The target is ferredoxin.

Target sequence: MADKSNKLSENVPGPYYVDEECIGCEVCVDTAPDNFKMAEDGTHAYVYKQPENDSEKELSEESLASCPVDAIGNDG

Starting binder: SGGRKRRLLRRVQKALEGGFGMLMLYFPRKLKKIVEKAKTEEEAERLMKEIKDKYAKHIRKNLEPDVADYMVKMLDEEEELNKRLFRKKKAAES

A model of the two together, with the target as the first chain:
């Protein structure tokens, strides 16, 4: 379970976030490119846009479920 | 002995069929991107070590020590390959 007290500062406000456990694997960006992106140096991902429709929400939930280090939360 | 090693490799395979397969699939891709984007050998090695250390920390936290050691060795081997590739790329650019 991701920890909202450790969420990365680059996340835009909203329920979805990436926390400090992120290892930069890019699974979430591949899954939900409309909502997650990599930092410029590629070391971690963050939420740059909160889901705006059901499709984006479904893919964001898939990203949360698929994160190999459980660094994505939706309780932000 | 050979039986213990065979059991270890079977346990490693099971981890890879689970969630750790995704990690091990994406790690070489990540290192290749570092080779492509880093400007200096120092920057490339720093970024490769940082990413490897994050992967290794997760692996050691979630797998038994002997399985984790095996998988971290796989990461070390991939890192060394990509350090050599970066050096070859820089030599060709000079």
């Amino acid at each position: 379970m991701a920890d909202k007290s450790n969420k990365l500062s680059e996340n835009v406000p909203g329920p979805y976030y990436v926390d400090e456990e992120c290892i930069g694997c890019e699974v979430c960006v591949d899954t939900a490119p409309d909502n997650f992106k990599m930092a410029e140096d590629g070391t971690h991902a963050y939420v740059y846009k909160q889901p705006e429709n059901d499709s984006e929400k479904e893919l964001s939930e898939e990203s949360l479920a698929s994160c190999p280090v459980d660094a994505i939360g939706n309780d932000g | 002995s050979g039986g213990r090693k065979r059991r270890l490799l079977r346990r490693v395979q099971k981890a890879l069929e689970g969630g750790f397969g995704m990690l091990m699939l994406y790690f070489p891709r990540k290192l290749k991107k570092i080779v492509e984007k880093a400007k200096t050998e120092e920057e490339a090695e720093r970024l490769m070590k940082e990413i490897k250390d994050k992967y290794a920390k997760h692996i050691r936290k979630n797998l038994e020590p002997d399985v984790a050691d095996y998988m971290v060795k796989m990461l070390d081997e991939e890192e060394e390959l990509n350090k050599r590739l970066f050096r070859k790329k820089k030599a060709a650019e000079s």

All structures and binding effects here are model predictions, and experiments might show something different.

## Round 1: K30Y, L47Y and K61I

On the binder's second helix, K30 hydrogen-bonded to the backbone of target G24 and G42 and formed a salt bridge with E26. On its third helix, L47 and K61 only grazed target T43 and E21, respectively.

The variant was predicted to bind worse, so the starting binder remained the working design. No reliable pose emerged. Tyrosine lacks lysine's charge, a possible handicap beside the acidic E26.

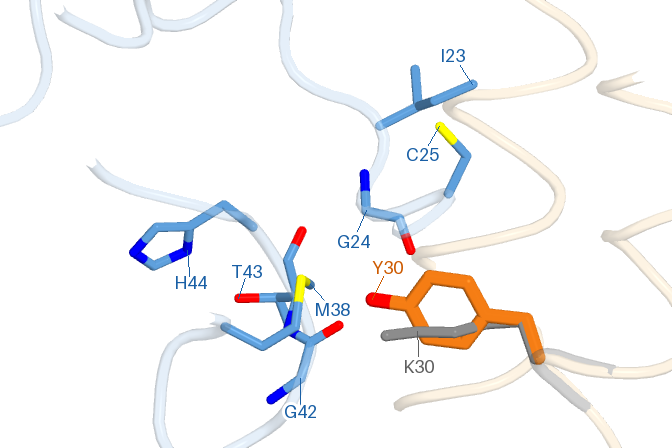
K30Y overlaid on the earlier pose near target G24 and G42, with the old side chain gray, the new one orange and target residues blue. Here and below, any dashes link polar atoms that lie close in one sampled model; the text follows the consensus of the predictions, so the two can differ.

## Round 2: K30R, K54L and Y55A

K30 changed again, along with third-helix residues K54 and Y55. Both lay against target I23, and K54 also hydrogen-bonded to the backbone of C22 and T43.

Predicted binding was about the same, and the changes were not kept. R30 bonded to the backbone of target I23, G24 and G42 but lacked the E26 salt bridge. L54 still packed against I23, while A55 hardly reached it. New contacts, including binder I51 with I23 and H58 with V69 and D70, may have offset the losses.

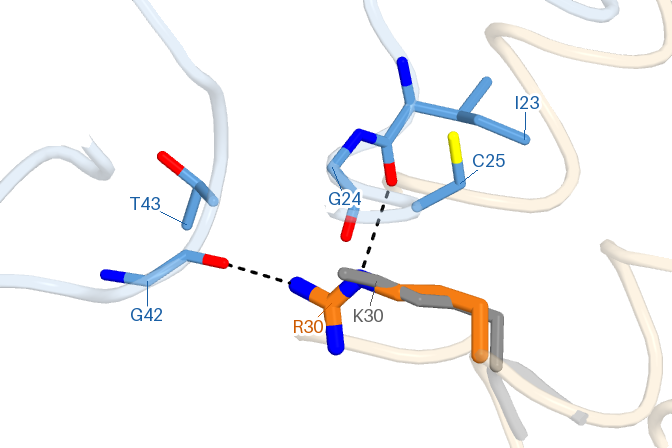
K30R near target I23, G24 and G42, with the old binder overlaid on the new pose.

## Round 3: K33M, K54R and Y55K

Binder K33, on the second helix, formed a salt bridge with target E26, while K54 and Y55 covered I23.

This combination was expected to reduce affinity and was dropped. Its placement was uncertain, but methionine cannot form a salt bridge, and a charge at position 55 may suit the hydrophobic I23 poorly.

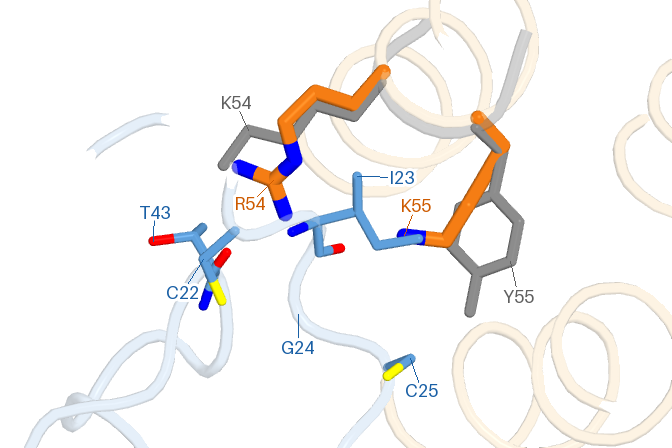
K54R and Y55K overlaid on the earlier pose near target C22, I23 and T43.

## Round 4: I51A, K54N and Y55H

Binder I51 brushed target I23, G42 and T43, beside the closer contacts that K54 and Y55 made with I23.

Predicted affinity was lower, leaving the working design unchanged. The model could not place the variant reliably. Shrinking all three side chains may have left I23 poorly covered.

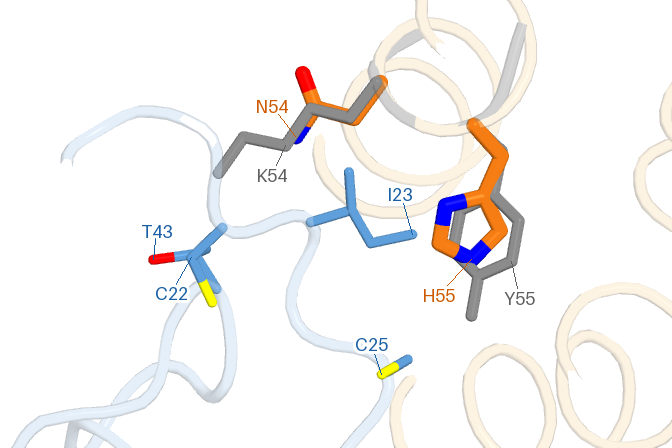
K54N and Y55H overlaid on the earlier pose near target C22, I23 and T43.

## Round 5: P28H, R29K and D76E

On the binder's second helix, R29 formed a salt bridge with target D30. Neither its neighbor P28 nor D76, on the fourth helix, touched the target consistently.

The variant was predicted to bind far better and became the working design. None of the new residues made steady contact, and the D30 bridge was gone, although binder Y26 now reached target P68. The contacts hardly explain so large a gain. Removing a helix-disrupting proline might have helped, but that change was never tried alone.

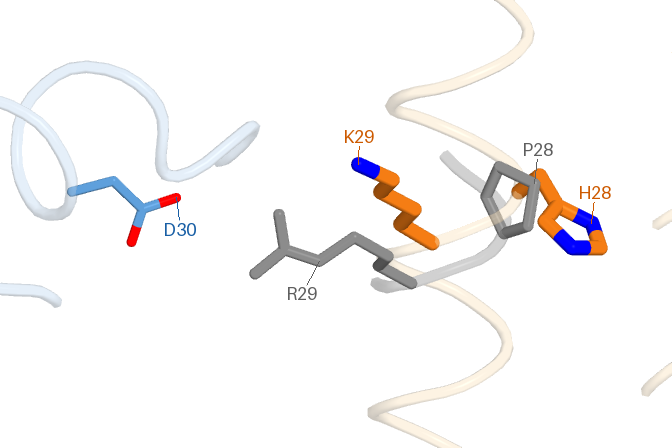
R29K and P28H, shown with target D30.

## Round 6: K30L, K54E and H58Y

In the new working design, K30 and K54 still bonded to the target's backbone. Binder H58, on the third helix, rested against target V69.

Predicted binding was much weaker, and the variant was discarded. It had no dependable pose. Leucine cannot make K30's side-chain hydrogen bonds, and glutamate at 54 may be repelled by this acidic target.

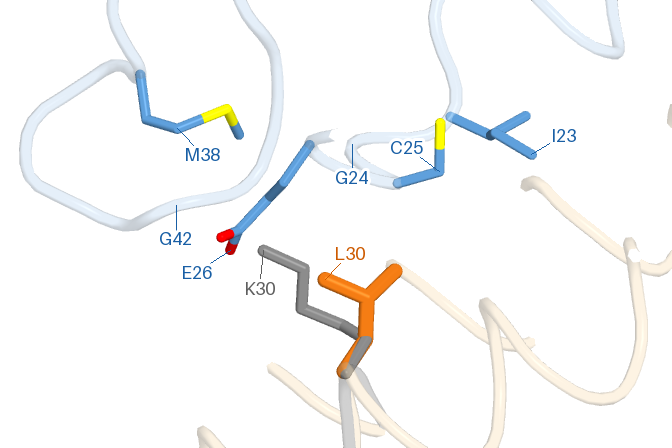
K30L overlaid on the earlier pose near target G24, E26 and G42.

## Round 7: Y26K, K30E and E50Q

Binder Y26, on the second helix, packed against target C25, V27 and P68, and K30 paired with E26. Third-helix E50 touched target T43 and sat near the similarly charged D41.

The changes were expected to reduce affinity sharply and were not kept. With no trustworthy pose, the reason is uncertain. Losing the ring at 26 and reversing the charge at 30 could have outweighed any relief from neutralizing E50.

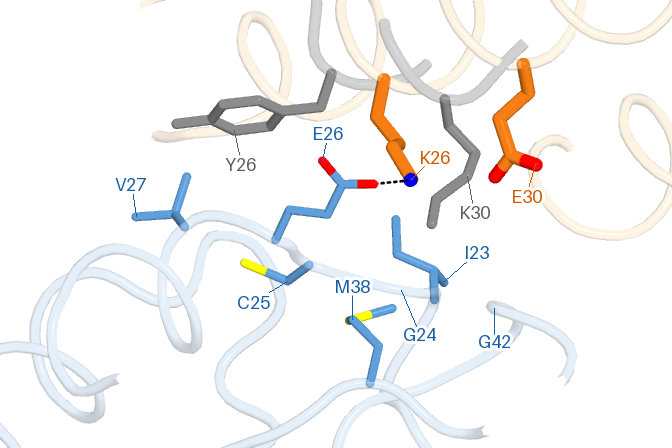
Y26K and K30E near target C25, E26, V27 and G42.

## Round 8: Y26M, K54I and Y55L

Binder Y26 covered the target's C25, V27 and P68 patch, while K54 and Y55 met I23.

The variant was predicted to bind far worse and was set aside. The model found no convincing arrangement. All the replacements were hydrophobic, so that property alone seemed insufficient, and shape or hydrogen bonding may also have mattered.

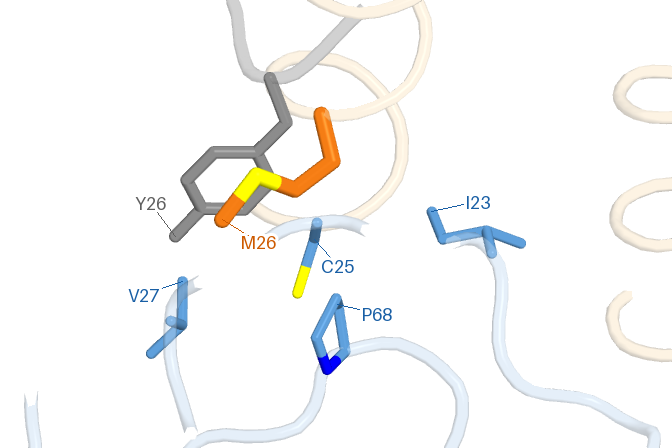
Y26M near target C25, V27 and P68.

## Round 9: Y26F, K30L and L47N

Binder Y26 lay on its nonpolar patch, K30 bonded to target G24, G42 and E26, and L47 skimmed D41 and T43.

Predicted affinity was much lower, so the working design stood. F26 kept target C25 and V27 but lost P68, L30 merely packed against G24, and N47 made no steady contact. Binder K54 also lost its I23 contact and T43 hydrogen bond. Fresh links from Y55 to the target's I23 backbone and from K57 to E21 apparently could not replace the missing ones.

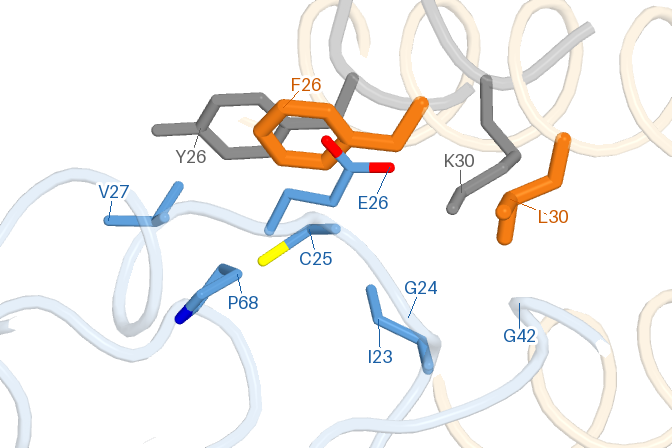
K30L and Y26F near target G24, C25, E26, V27 and P68.

## Round 10: L23I, K57A and K61I

Binder L23, on the second helix, lightly touched target I23, P68 and V69. On the third helix, K57 grazed target E21, and K61 now formed a salt bridge with it.

Predicted binding was weaker, and the changes were dropped. The binder's new isoleucine at 23 packed against target P68, but A57 and I61 had no lasting contacts. Losing the positive charges near E21 probably cost more than that packing returned.

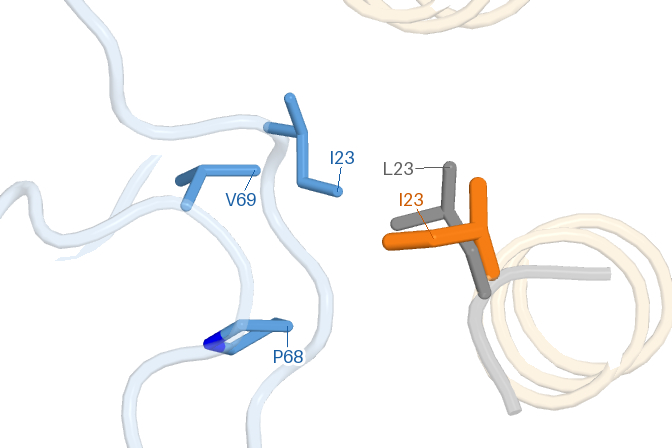
Binder L23I near target I23, P68 and V69.

## Round 11: Y26M, K33E and H58Y

Binder Y26 touched target C25, V27 and P68, K33 paired with E26, and H58 leaned on V69.

This variant was predicted to bind much worse and went no further. Its pose was unresolved, though losing the ring at 26 and placing an acid near target E26 are both plausible causes.

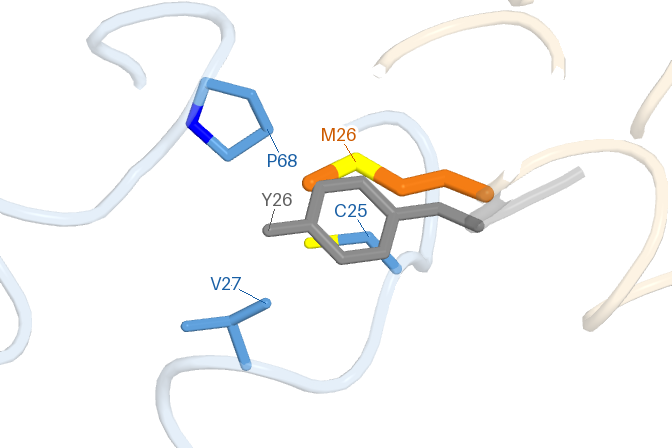
Y26M, shown with target C25, V27 and P68.

## Round 12: K33P, L47N and K54H

Binder K33 bridged to target E26, L47 sat loosely by D41 and T43, and K54 bonded to the backbone of C22 and T43.

Predicted affinity was far lower, and the working design stayed. No clear pose was found. Proline removes the charge and may distort the second helix, while histidine lacks lysine's reach.

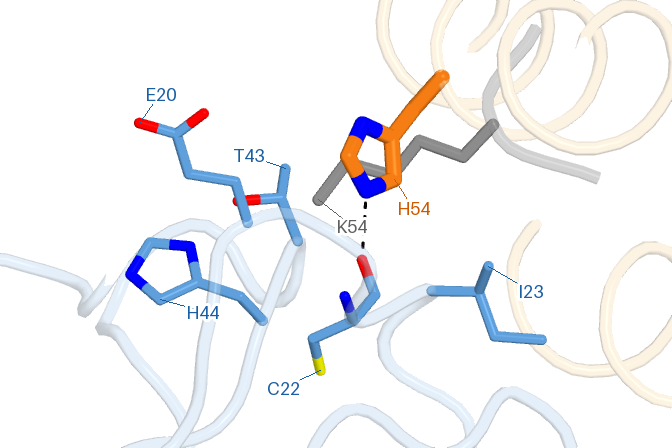
K54H near target C22, I23 and T43.

## Round 13: K33E, I34V and L47K

Binder K33 paired with target E26, its neighbor I34 had no steady target contact, and L47 brushed D41 and T43.

The set was expected to reduce affinity greatly and was rejected. E33 now sat close to target E26, turning attraction into likely repulsion. V34 and K47 made no consistent contacts, and binder E50 lost its packing on T43. The charge reversal was the clearest suspect, though it was not isolated.

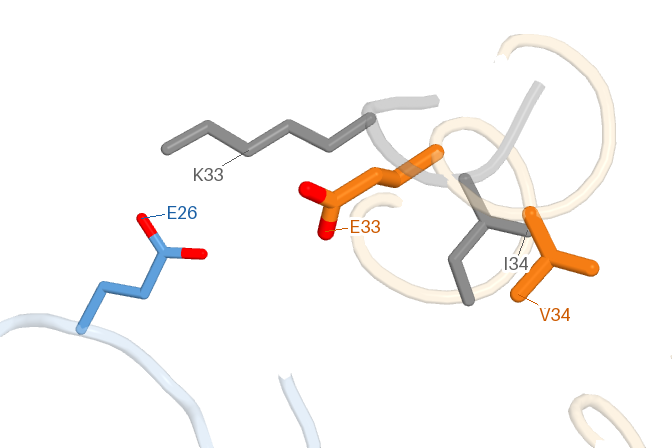
K33E and I34V, shown with target E26.

## Round 14: Y26D, L47E and K54A

Binder Y26 covered target C25, V27 and P68, L47 lay near D41, and K54 reached C22, I23 and T43.

Predicted binding was far weaker, so nothing was carried forward. The binder could not be placed with confidence. Adding acids and removing a lysine probably suited the negatively charged target poorly, and aspartate offers little nonpolar surface.

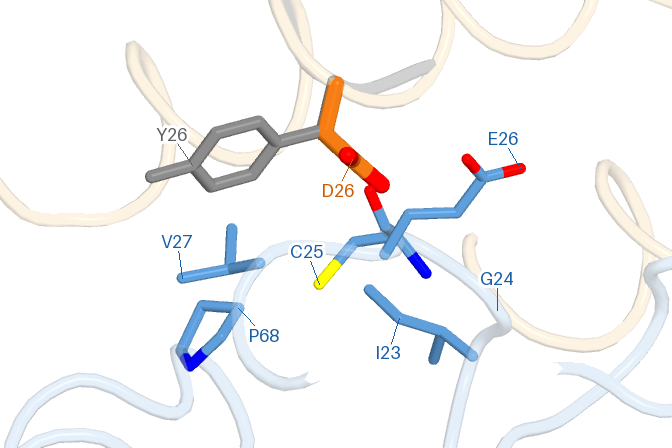
Y26D overlaid on the earlier pose near target C25, E26, V27 and P68.

## Round 15: Y55A, H58W and K61A

Along the binder's third helix, Y55 met target I23, H58 met V69, and K61 paired with E21.

The variant was predicted to bind far worse and was not adopted. It yielded no reliable pose. Y55A had been tolerated with different partners in round 2, so the bulky tryptophan, the lost salt bridge or the combination may have been responsible.

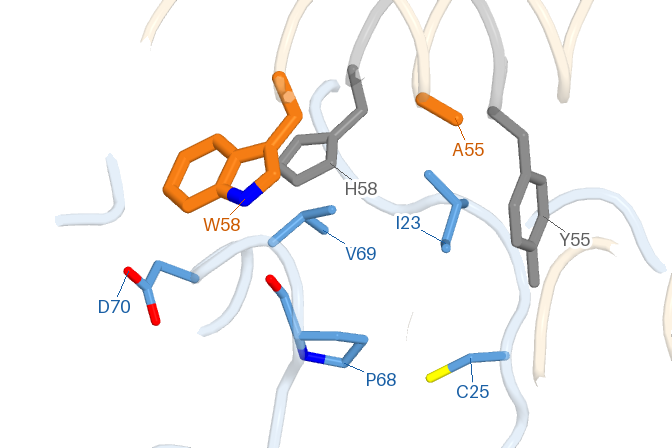
H58W and Y55A near target I23, P68 and V69.

## Round 16: Y26F, K30Y and Y55V

Binder Y26 and Y55 rested on the target's nonpolar side chains, while K30 bonded to G24, G42 and E26.

Predicted affinity was much lower, and the working design was retained. The pose was again uncertain. As in round 9, the variant lacked both the hydroxyl at 26 and the charge at 30, so their contributions could not be separated.

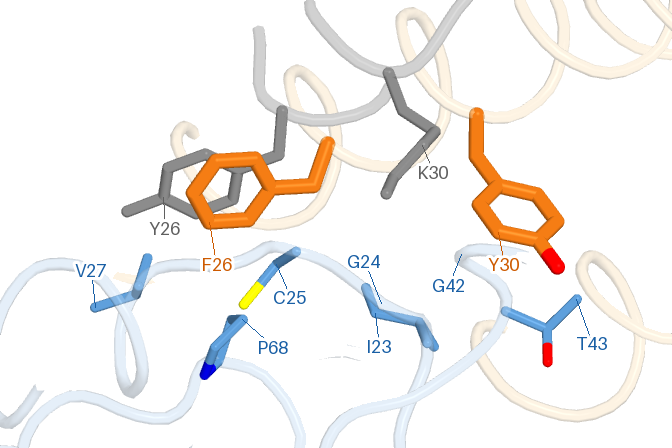
Y26F and K30Y near target G24, C25, V27, G42 and P68.

## Round 17: F20M, E50V and E77M

Binder E50 packed against target T43, with its negative charge close to D41. F20, on the second helix, and E77, on the fourth, had no steady target contacts.

These changes were expected to enhance affinity greatly and were kept. V50 still packed on T43, now without an acid beside D41, and binder K57 gained a salt bridge with target E21. Reduced repulsion is a plausible explanation, although M20 and M77 may have contributed indirectly despite making no steady contact.

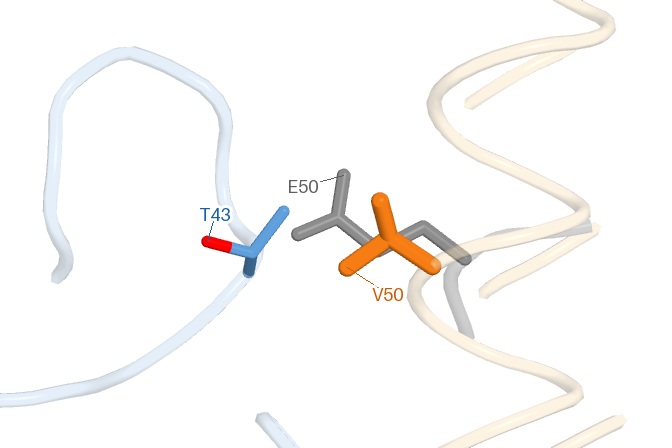
E50V beside target T43.

## The final design

The round 17 variant was the best overall, with a confidently modeled interface and far stronger predicted binding than the start. It carried F20M, P28H, R29K, E50V, D76E and E77M.

Final sequence: SGGRKRRLLRRVQKALEGGMGMLMLYFHKKLKKIVEKAKTEEEAERLMKVIKDKYAKHIRKNLEPDVADYMVKMLEMEEELNKRLFRKKKAAES

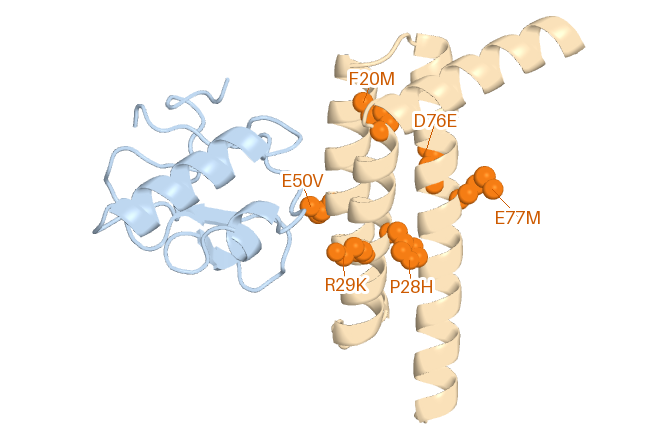
The final complex, with the target pale blue, the binder pale orange and side chains that differ from the start as orange spheres.

## What the predictions favor

Against this acidic, mostly loop-built site, the predictions favor positive side chains: binder K30 and K33 at target E26, and K57 and K61 at E21. K30 also donates hydrogen bonds to the backbone of G24 and G42, as K54 does to C22. Arginine at 30 and leucine at 54 were tolerated in one combination.

The nonpolar contacts favor tyrosine at binder position 26, over target C25, V27 and P68. Binder L23, K54 and Y55 cover target I23, and H58 meets V69. Uncharged, hydrophobic residues suit the remaining edge, with L47 against target D41, and V50 and I51 against T43.

The predictions argue against acids facing the target's E26 or D41, stripping the lysines near E21, and replacing Y26. Positions without steady contacts also deserve attention, since both large gains included them. Because changes always came in groups, each of these preferences remains an inference.